User: What surface of the target does this binder cover?

Target, Immunity protein 44 from Flavobacteriaceae: MNLGLAIYASREVTTDSIIELSNELKEHYDTIDFGKGIQSVSIGIICVSKNFEPFFKQRKPKYTKDKKETEIDGIKITIEKAFEYDCKIVFEQYQEADSLGKKQLLAAEILKTTKEIFEKKKINDFKENKFVEDLEIYFKNQGYLQETLT

Starting minibinder, 85 residues: MSKELYKFIKELGKLNEKVNELYEKSDTEKPEKIKKKAKKYLKKMEKLEEKYKKMDNPDVSEYDKKGVLMLMKYIKYDLRKMLII

The predicted pose of the binder on its target:
Amino acid sequence: MNLGLAIYASREVTTDSIIELSNELKEHYDTIDFGKGIQSVSIGIICVSKNFEPFFKQRKPKYTKDKKETEIDGIKITIEKAFEYDCKIVFEQYQEADSLGKKQLLAAEILKTTKEIFEKKKINDFKENKFVEDLEIYFKNQGYLQETLT
Amino acid sequence: MSKELYKFIKELGKLNEKVNELYEKSDTEKPEKIKKKAKKYLKKMEKLEEKYKKMDNPDVSEYDKKGVLMLMKYIKYDLRKMLII
Repeated sequence: MNLGLAIYASREVTTDSIIELSNELKEHYDTIDFGKGIQSVSIGIICVSKNFEPFFKQRKPKYTKDKKETEIDGIKITIEKAFEYDCKIVFEQYQEADSLGKKQLLAAEILKTTKEIFEKKKINDFKENKFVEDLEIYFKNQGYLQETLT
Repeated sequence: MSKELYKFIKELGKLNEKVNELYEKSDTEKPEKIKKKAKKYLKKMEKLEEKYKKMDNPDVSEYDKKGVLMLMKYIKYDLRKMLII
């Protein structure tokens, strides 16, 4: 296993589209080597209402290099070389989209946020450019990135 | 949007910014200092929740109501994680 990647959201937001996308990315990245600087990537989905979106800022990305105990949903876990960040989704748009549209909204925001983060953040022994390029290619091949040429 | 809802949105946004700053510092500052601030912000969240529940605003859509509740749950979840470090 080379890179553990997962997408998560609160119970009220979690849908089949999020679960499917998370499983797709987990399988895709399990076999790709980006270096040993990051062992896991956790992407949180935060849904905000249209009226609140301009006033809400998600957390800054967080890198936990050394082994650390933490807790998720009441369960103690140990993390090491873990990179965490959030993506902001407009709730009204997400709720109205069909299954493919939901994945397109998620993919667009995930890719945008990932690019912005790794333009600024460099982690030793991690191939940021390869990771971002691979993510974009994967989303394009799956049909999750819409072109605005029309 | 009404003045009451707008003020609430700004208060919630400001508190969220403070929670984000606390989260950023949570691995590098003393756990007791982080826990103390997390408890303080949770109390502020509880006050905001009570204010929101009492708000009678005809301009609030069902999506806005759900969005506010989900945002508050998200912020409280982060704060609770910081209480256990």

Reply: The binder's first and third helices cover an aromatic patch formed by target Phe52, Phe55 and Phe56, a basic stretch from Arg59 to Lys68, and the area around Phe91. All structures and binding effects described here are computed by a model, with none measured in a laboratory. Each step changes the best design so far, called the template.

User: What do I9V, L71I and Y74M do?

Reply: Together they are predicted to boost binding and become the template. In helix 1, Val9 keeps target Phe52 and Phe55 and adds Phe56. In helix 3, Ile71 lets go of target Phe52, while Met74 stays against target Ile46 but gives up the tyrosine's Phe56 contact and hydrogen bonds to Arg59 and Asp86. Binder Met1 and Leu5 now reach target Phe52, so helix 1 may sit more snugly.

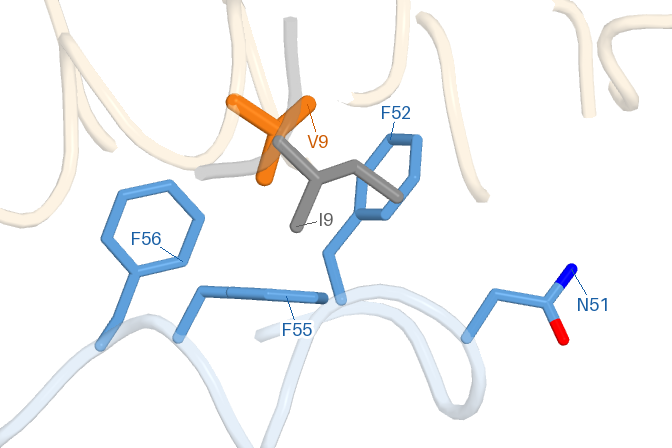
I9V beside target Phe52, Phe55 and Phe56, with the old side chain gray, the new one orange and target residues blue. Only one of the repeated predictions is pictured each time, with dashes for its possible hydrogen bonds; only those that persist from model to model count as bonds in the text.

User: How about D27A, Y63F and Y77E?

Reply: Computed binding goes down sharply. Ala27, in a loop, loses salt bridges to target Lys62 and Lys68 and a hydrogen bond to Thr64. Glu77 drops the hydrogen bond to target Glu71's backbone. Phe63 keeps the tyrosine's neighbors, making the lost polar links the likelier cause.

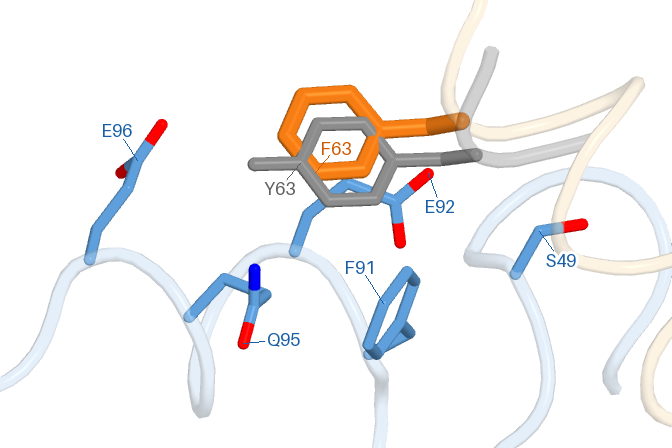
Y63F beside target Phe91, Glu92 and Gln95.

User: And L5F, E24H and D64K?

Reply: The calculation strongly disfavors them and cannot place the binder reliably. In the template, Leu5 touches target Phe52, Glu24 pairs with target Lys60, and Asp64 hydrogen-bonds to target Ser49 and Asn51. Removing both acids may matter, but no change is isolated.

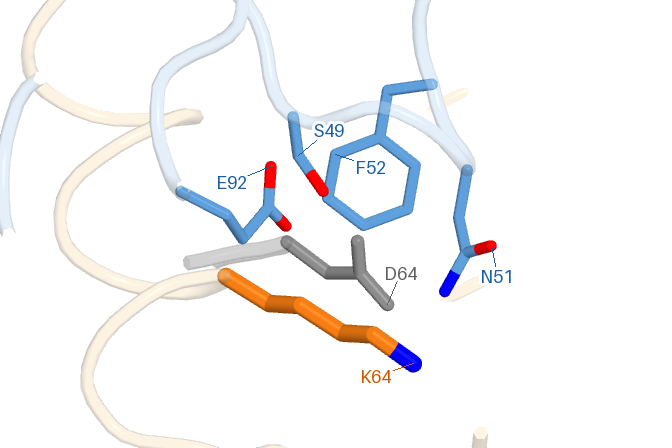
D64K near target Ser49, Asn51 and Phe52.

User: What happens with Y23R, I71F and Y77V?

Reply: They are predicted to diminish binding greatly. Arg23 turns a hydrogen bond with target Glu84 into a salt bridge and bonds to Lys60's backbone, though near the like-charged Arg59. Phe71 keeps target Phe56 but loses Val48, and Val77 loses target Glu71. Any of the three could be responsible.

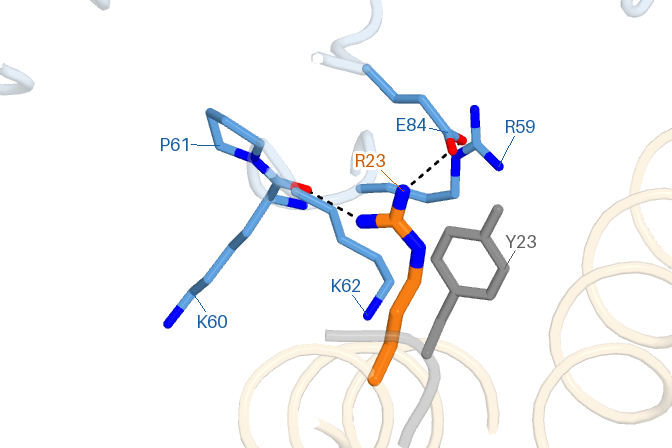
Y23R among target Arg59, Lys60, Lys62 and Glu84.

User: What if V9I restores the original isoleucine?

Reply: Computed binding is essentially unchanged, so the template keeps Val9. Both branched side chains touch target Phe52, Phe55 and Phe56. This suggests that the first step's gain comes from L71I, Y74M or both.

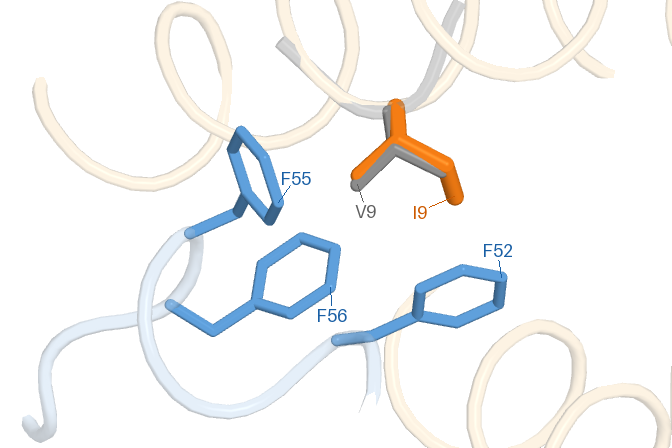
V9I beside target Phe52, Phe55 and Phe56.

User: What does D64F do alone?

Reply: It is heavily disfavored by the calculation, and no dependable bound arrangement emerges. Phenylalanine cannot replace the hydrogen bonds from binder Asp64, in helix 3, to target Ser49 and Asn51. Despite target Phe52 nearby, this spot seems to need something small and polar.

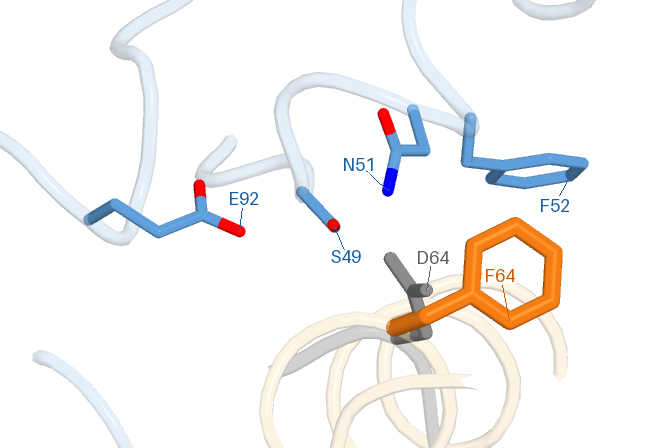
D64F near target Ser49, Asn51 and Phe52.

User: How do Y6E, D27S and D78Q fare?

Reply: Computed binding goes far down, with the binder's position uncertain. The template's Tyr6 rests on target Phe55, Asp27 pairs with target Lys62 and Lys68, and Asp78 with target Arg59. The changes plausibly weaken both aromatic packing and charge pairing.

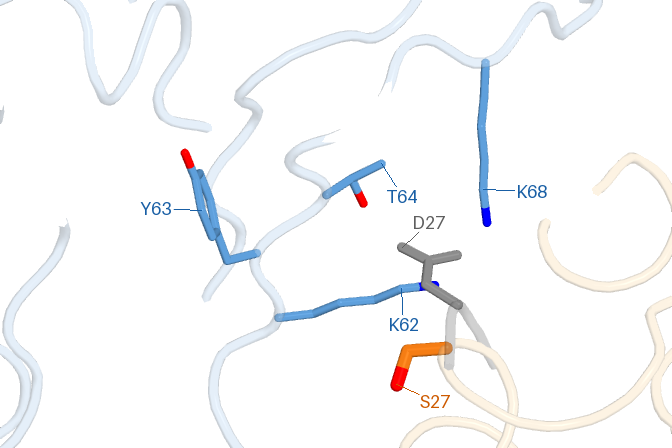
D27S near target Lys62, Thr64 and Lys68.

User: What about L5K, L12M and E24K?

Reply: This step is predicted to diminish binding severely and yields no trustworthy complex. One lysine replaces a leucine covering target Phe52, and the other puts positive charge where glutamate pairs with target Lys60. Both look unsuitable, though the milder change at binder Leu12, which touches target Phe56, could contribute.

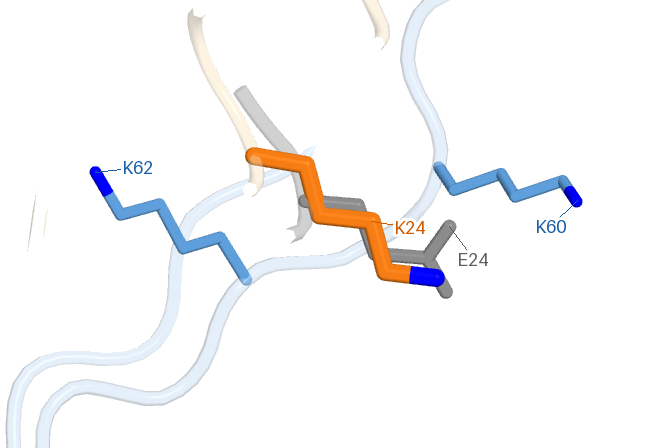
E24K near target Lys60 and Lys62.

User: And G13L by itself?

Reply: Computed binding goes down. Gly13, in helix 1, only grazes target Phe55 and Phe56. Leucine does reach Phe55, and binder Met74 gains Phe56, but binder Val9 loses both rings and Lys10 loses Phe55. The added bulk appears to displace existing packing.

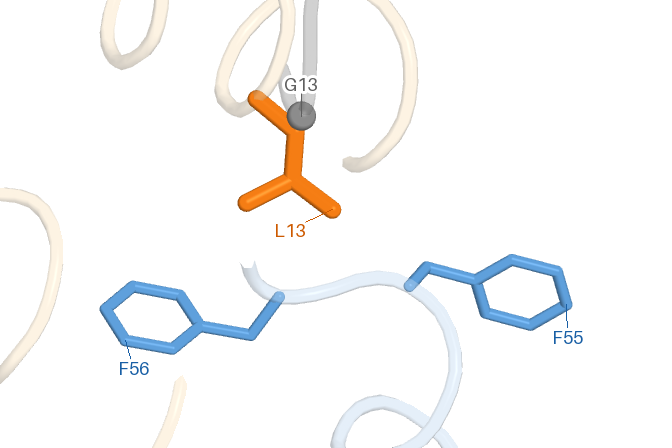
G13L beside target Phe55 and Phe56.

User: What comes of G67I, Y77W and K81E, all in helix 3?

Reply: They are strongly disfavored by the calculation. Ile67 gains target Val48 and Glu81 forms salt bridges with target Lys62 and Lys68, while Trp77 loses the bond to target Glu71. The binder shifts, and its Asn20 and Tyr23 lose hydrogen bonds, so the new contacts may come at helix 1's expense.

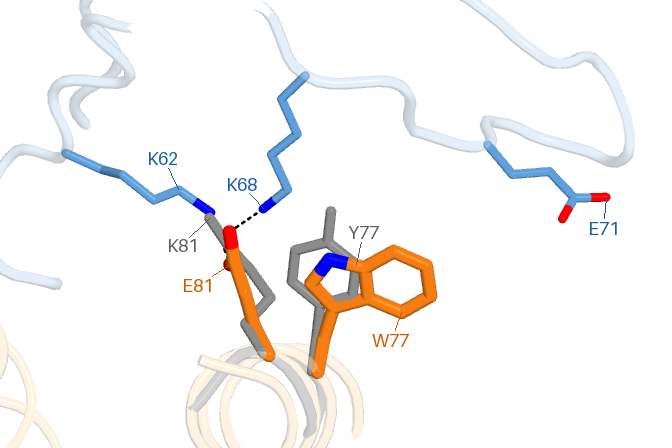
K81E and Y77W near target Lys62, Lys68 and Glu71, with the old binder overlaid on the new placement.

User: How about D64N, Y77Q and K81R?

Reply: Computed binding drops steeply. Asn64 touches target Ser49 but lacks aspartate's hydrogen bonds, hinting that similar size and polarity are insufficient. Gln77 also loses the bond to target Glu71, and Arg81 brings positive charge near target Arg59.

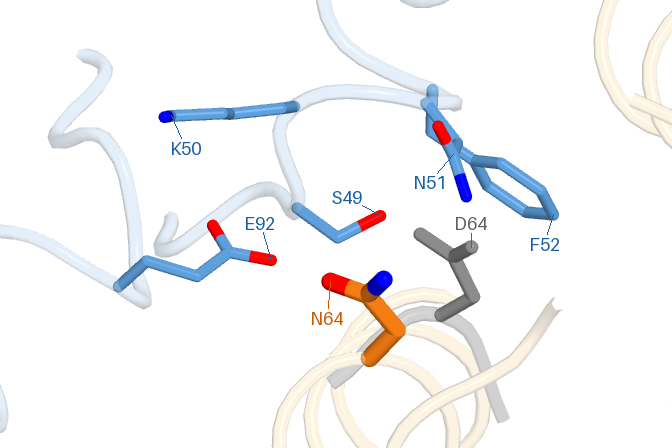
D64N beside target Ser49, Asn51 and Phe52.

User: And Y23K, D64E and K73R?

Reply: These are predicted to diminish binding substantially. Lys23 pairs with target Glu84 but lies near Arg59, and Arg73 preserves the salt bridge to target Glu12. Glu64 keeps its charge yet loses the hydrogen bonds to target Ser49 and Asn51, perhaps because it is too long. Binder Asn20 and Asp27 lose hydrogen bonds too.

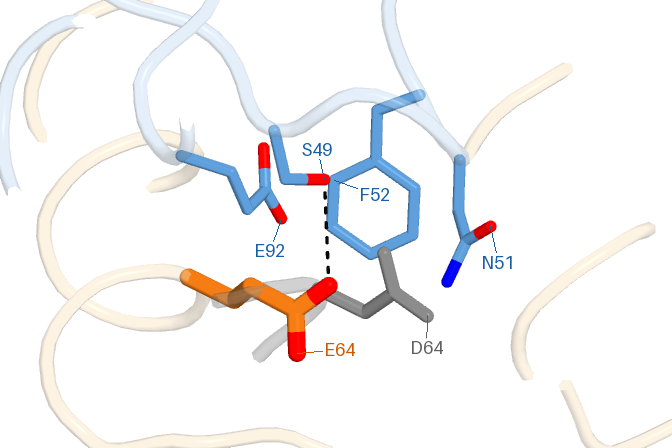
D64E beside target Ser49, Asn51, Phe52 and Glu92.

User: What do L12E, E17R and S26T do in helix 1?

Reply: The calculation disfavors them by a wide margin, leaving the binder's placement unresolved. In the template, Leu12 contacts target Phe56, Glu17 brushes target Lys57, and Ser26 hydrogen-bonds to target Lys62. An acid against an aromatic ring and an arginine beside a lysine are plausible liabilities.

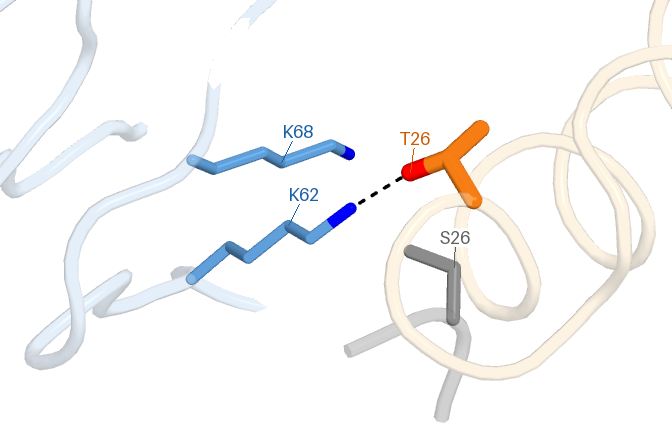
S26T near target Lys62 and Lys68.

User: What about N20S alone?

Reply: Computed binding goes up, and Ser20 joins the template. The shorter side chain stays against target Arg59 while its hydrogen bond moves from the backbone of target Lys57 to that of Lys60. Binder Glu21 gains contact with target Lys60, and binder Met74 with target Arg59, although binder Tyr23 and Asp27 lose some packing. Serine may let helix 1 fit this target loop better.

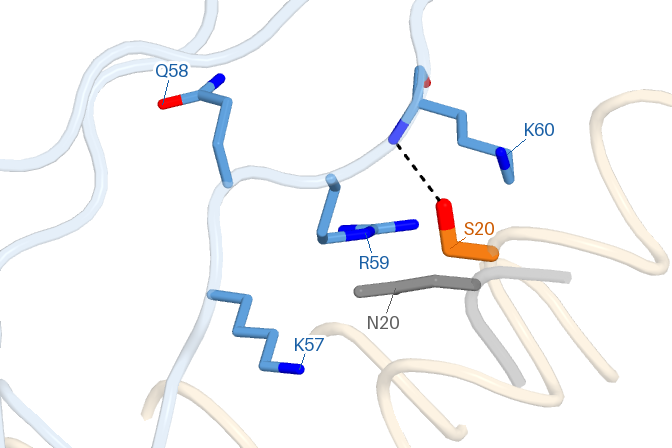
N20S beside target Lys57, Arg59 and Lys60.

User: How do N16R, D27K and K66S fare?

Reply: They are predicted to diminish binding markedly. Arg16 gains a salt bridge to target Asp86, and Ser66 trades target Phe91 for hydrogen bonds to Ser10 and Glu12. However, Lys27 loses its hold on target Lys62, Thr64 and Lys68, consistent with charge repulsion. The binder shifts, and its Ser20 loses both contacts.

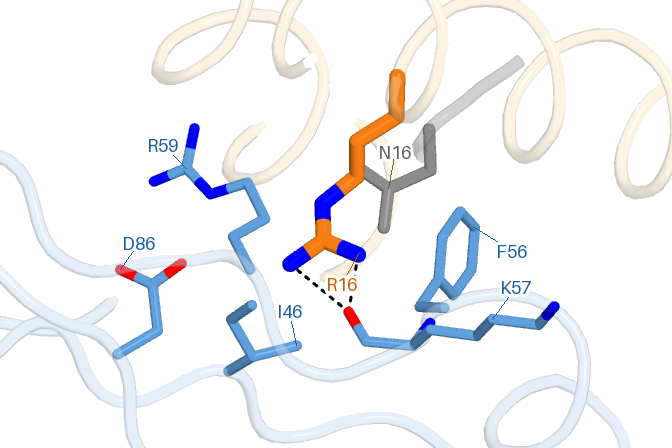
N16R among target Phe56, Lys57, Arg59 and Asp86.

User: And Y63R, K66I and D78E?

Reply: Computed binding falls a long way, with no reliable complex to inspect. The template's Tyr63 and Lys66 both lie against target Phe91, while Asp78 pairs with target Arg59. Disturbing these separate supports together may unseat helix 3.

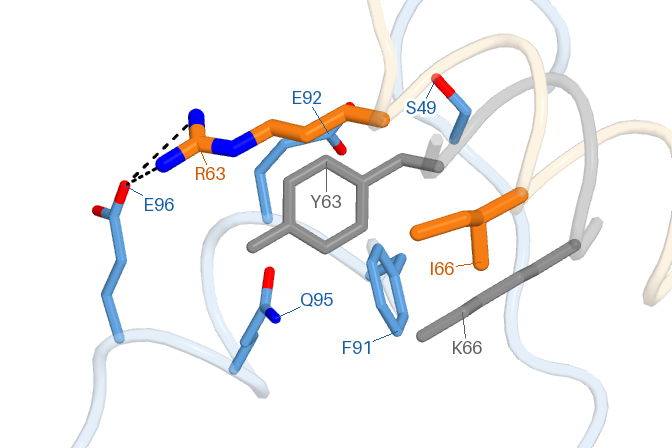
Y63R and K66I near target Phe91, Glu92 and Gln95.

User: What happens with E24I, Y63D and I71F?

Reply: This step is strongly disfavored by the calculation. Ile24 touches target Lys62 instead of Lys60, removing an acid from the basic stretch. Asp63 loses target Gln95 and sets a negative charge beside Glu92. Phe71 retains target Phe56. Poorer charge matching is plausible, though Phe71 appears in both this and an earlier disfavored step.

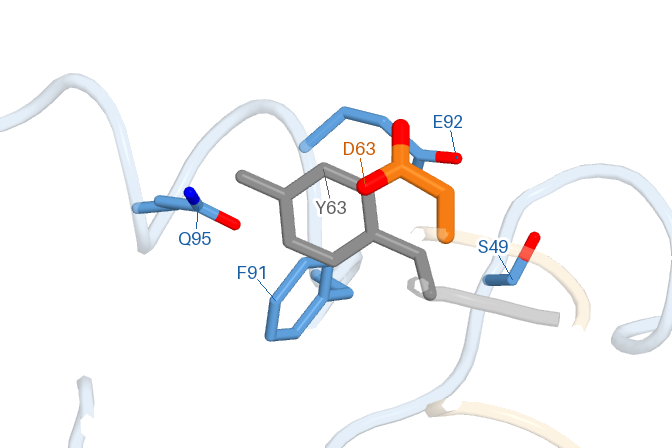
Y63D beside target Phe91, Glu92 and Gln95.

User: How about E21D, Y23R and V60M?

Reply: They are predicted to boost binding and enter the template. Asp21 turns a simple contact with target Lys60 into a salt bridge. Arg23 again pairs with target Glu84 and bonds to Lys60's backbone, despite Arg59 nearby. Met60 reaches from a loop to target Phe52, where valine has no lasting contact. No single change can take the credit, but Arg23's earlier setback probably reflects its companion changes or the different template.

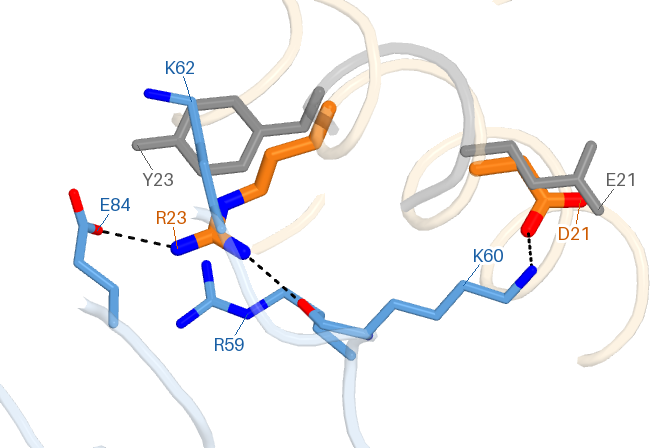
Y23R and E21D among target Arg59, Lys60, Lys62 and Glu84.

User: Which design is best overall?

Reply: The one carrying I9V, N20S, E21D, Y23R, V60M, L71I and Y74M, whose computed binding is far above the starting design's.

Its sequence is: MSKELYKFVKELGKLNEKVSDLREKSDTEKPEKIKKKAKKYLKKMEKLEEKYKKMDNPDMSEYDKKGVLMIMKMIKYDLRKMLII

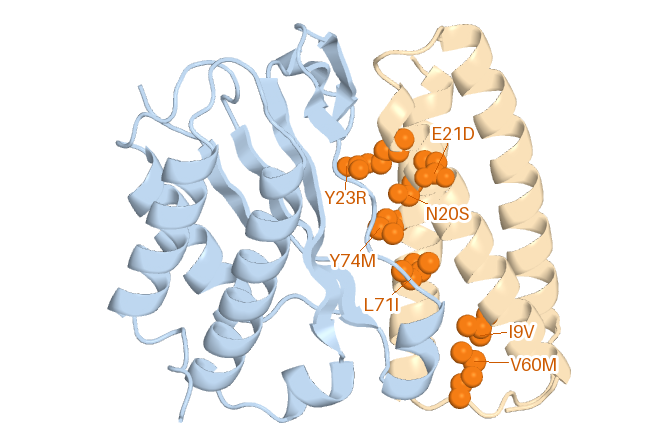
The whole final complex, with the target pale blue, the binder pale orange and side chains that differ from the start as orange spheres.

User: What does this target want from a binder?

Reply: The predictions favor nonpolar cover over target Phe52, Phe55 and Phe56, supplied by binder Met1, Leu5, Tyr6, Leu12, Met60, Val68, Ile71 and either valine or isoleucine at position 9. Binder Met70 and Met74 cover target Ile46, while binder Tyr63 and Lys66 rest on target Phe91.

Along the target's basic stretch, they favor acids at binder positions 21, 24, 27 and 78, a small hydrogen-bonding serine at 20 and, in the final combination, arginine at 23 facing target Glu84. At binder position 64 they favor aspartate, bonded to target Ser49, though only its replacement by phenylalanine is tested alone.

They disfavor bulk at binder position 13. Less certainly, because these changes come in groups, they disfavor charges at 5, 6, 12 or 63, phenylalanine at 71, replacing Tyr77, and removing or reversing the acids that face the target's lysines and arginine. New contacts seem to help predicted binding only when the main existing ones survive.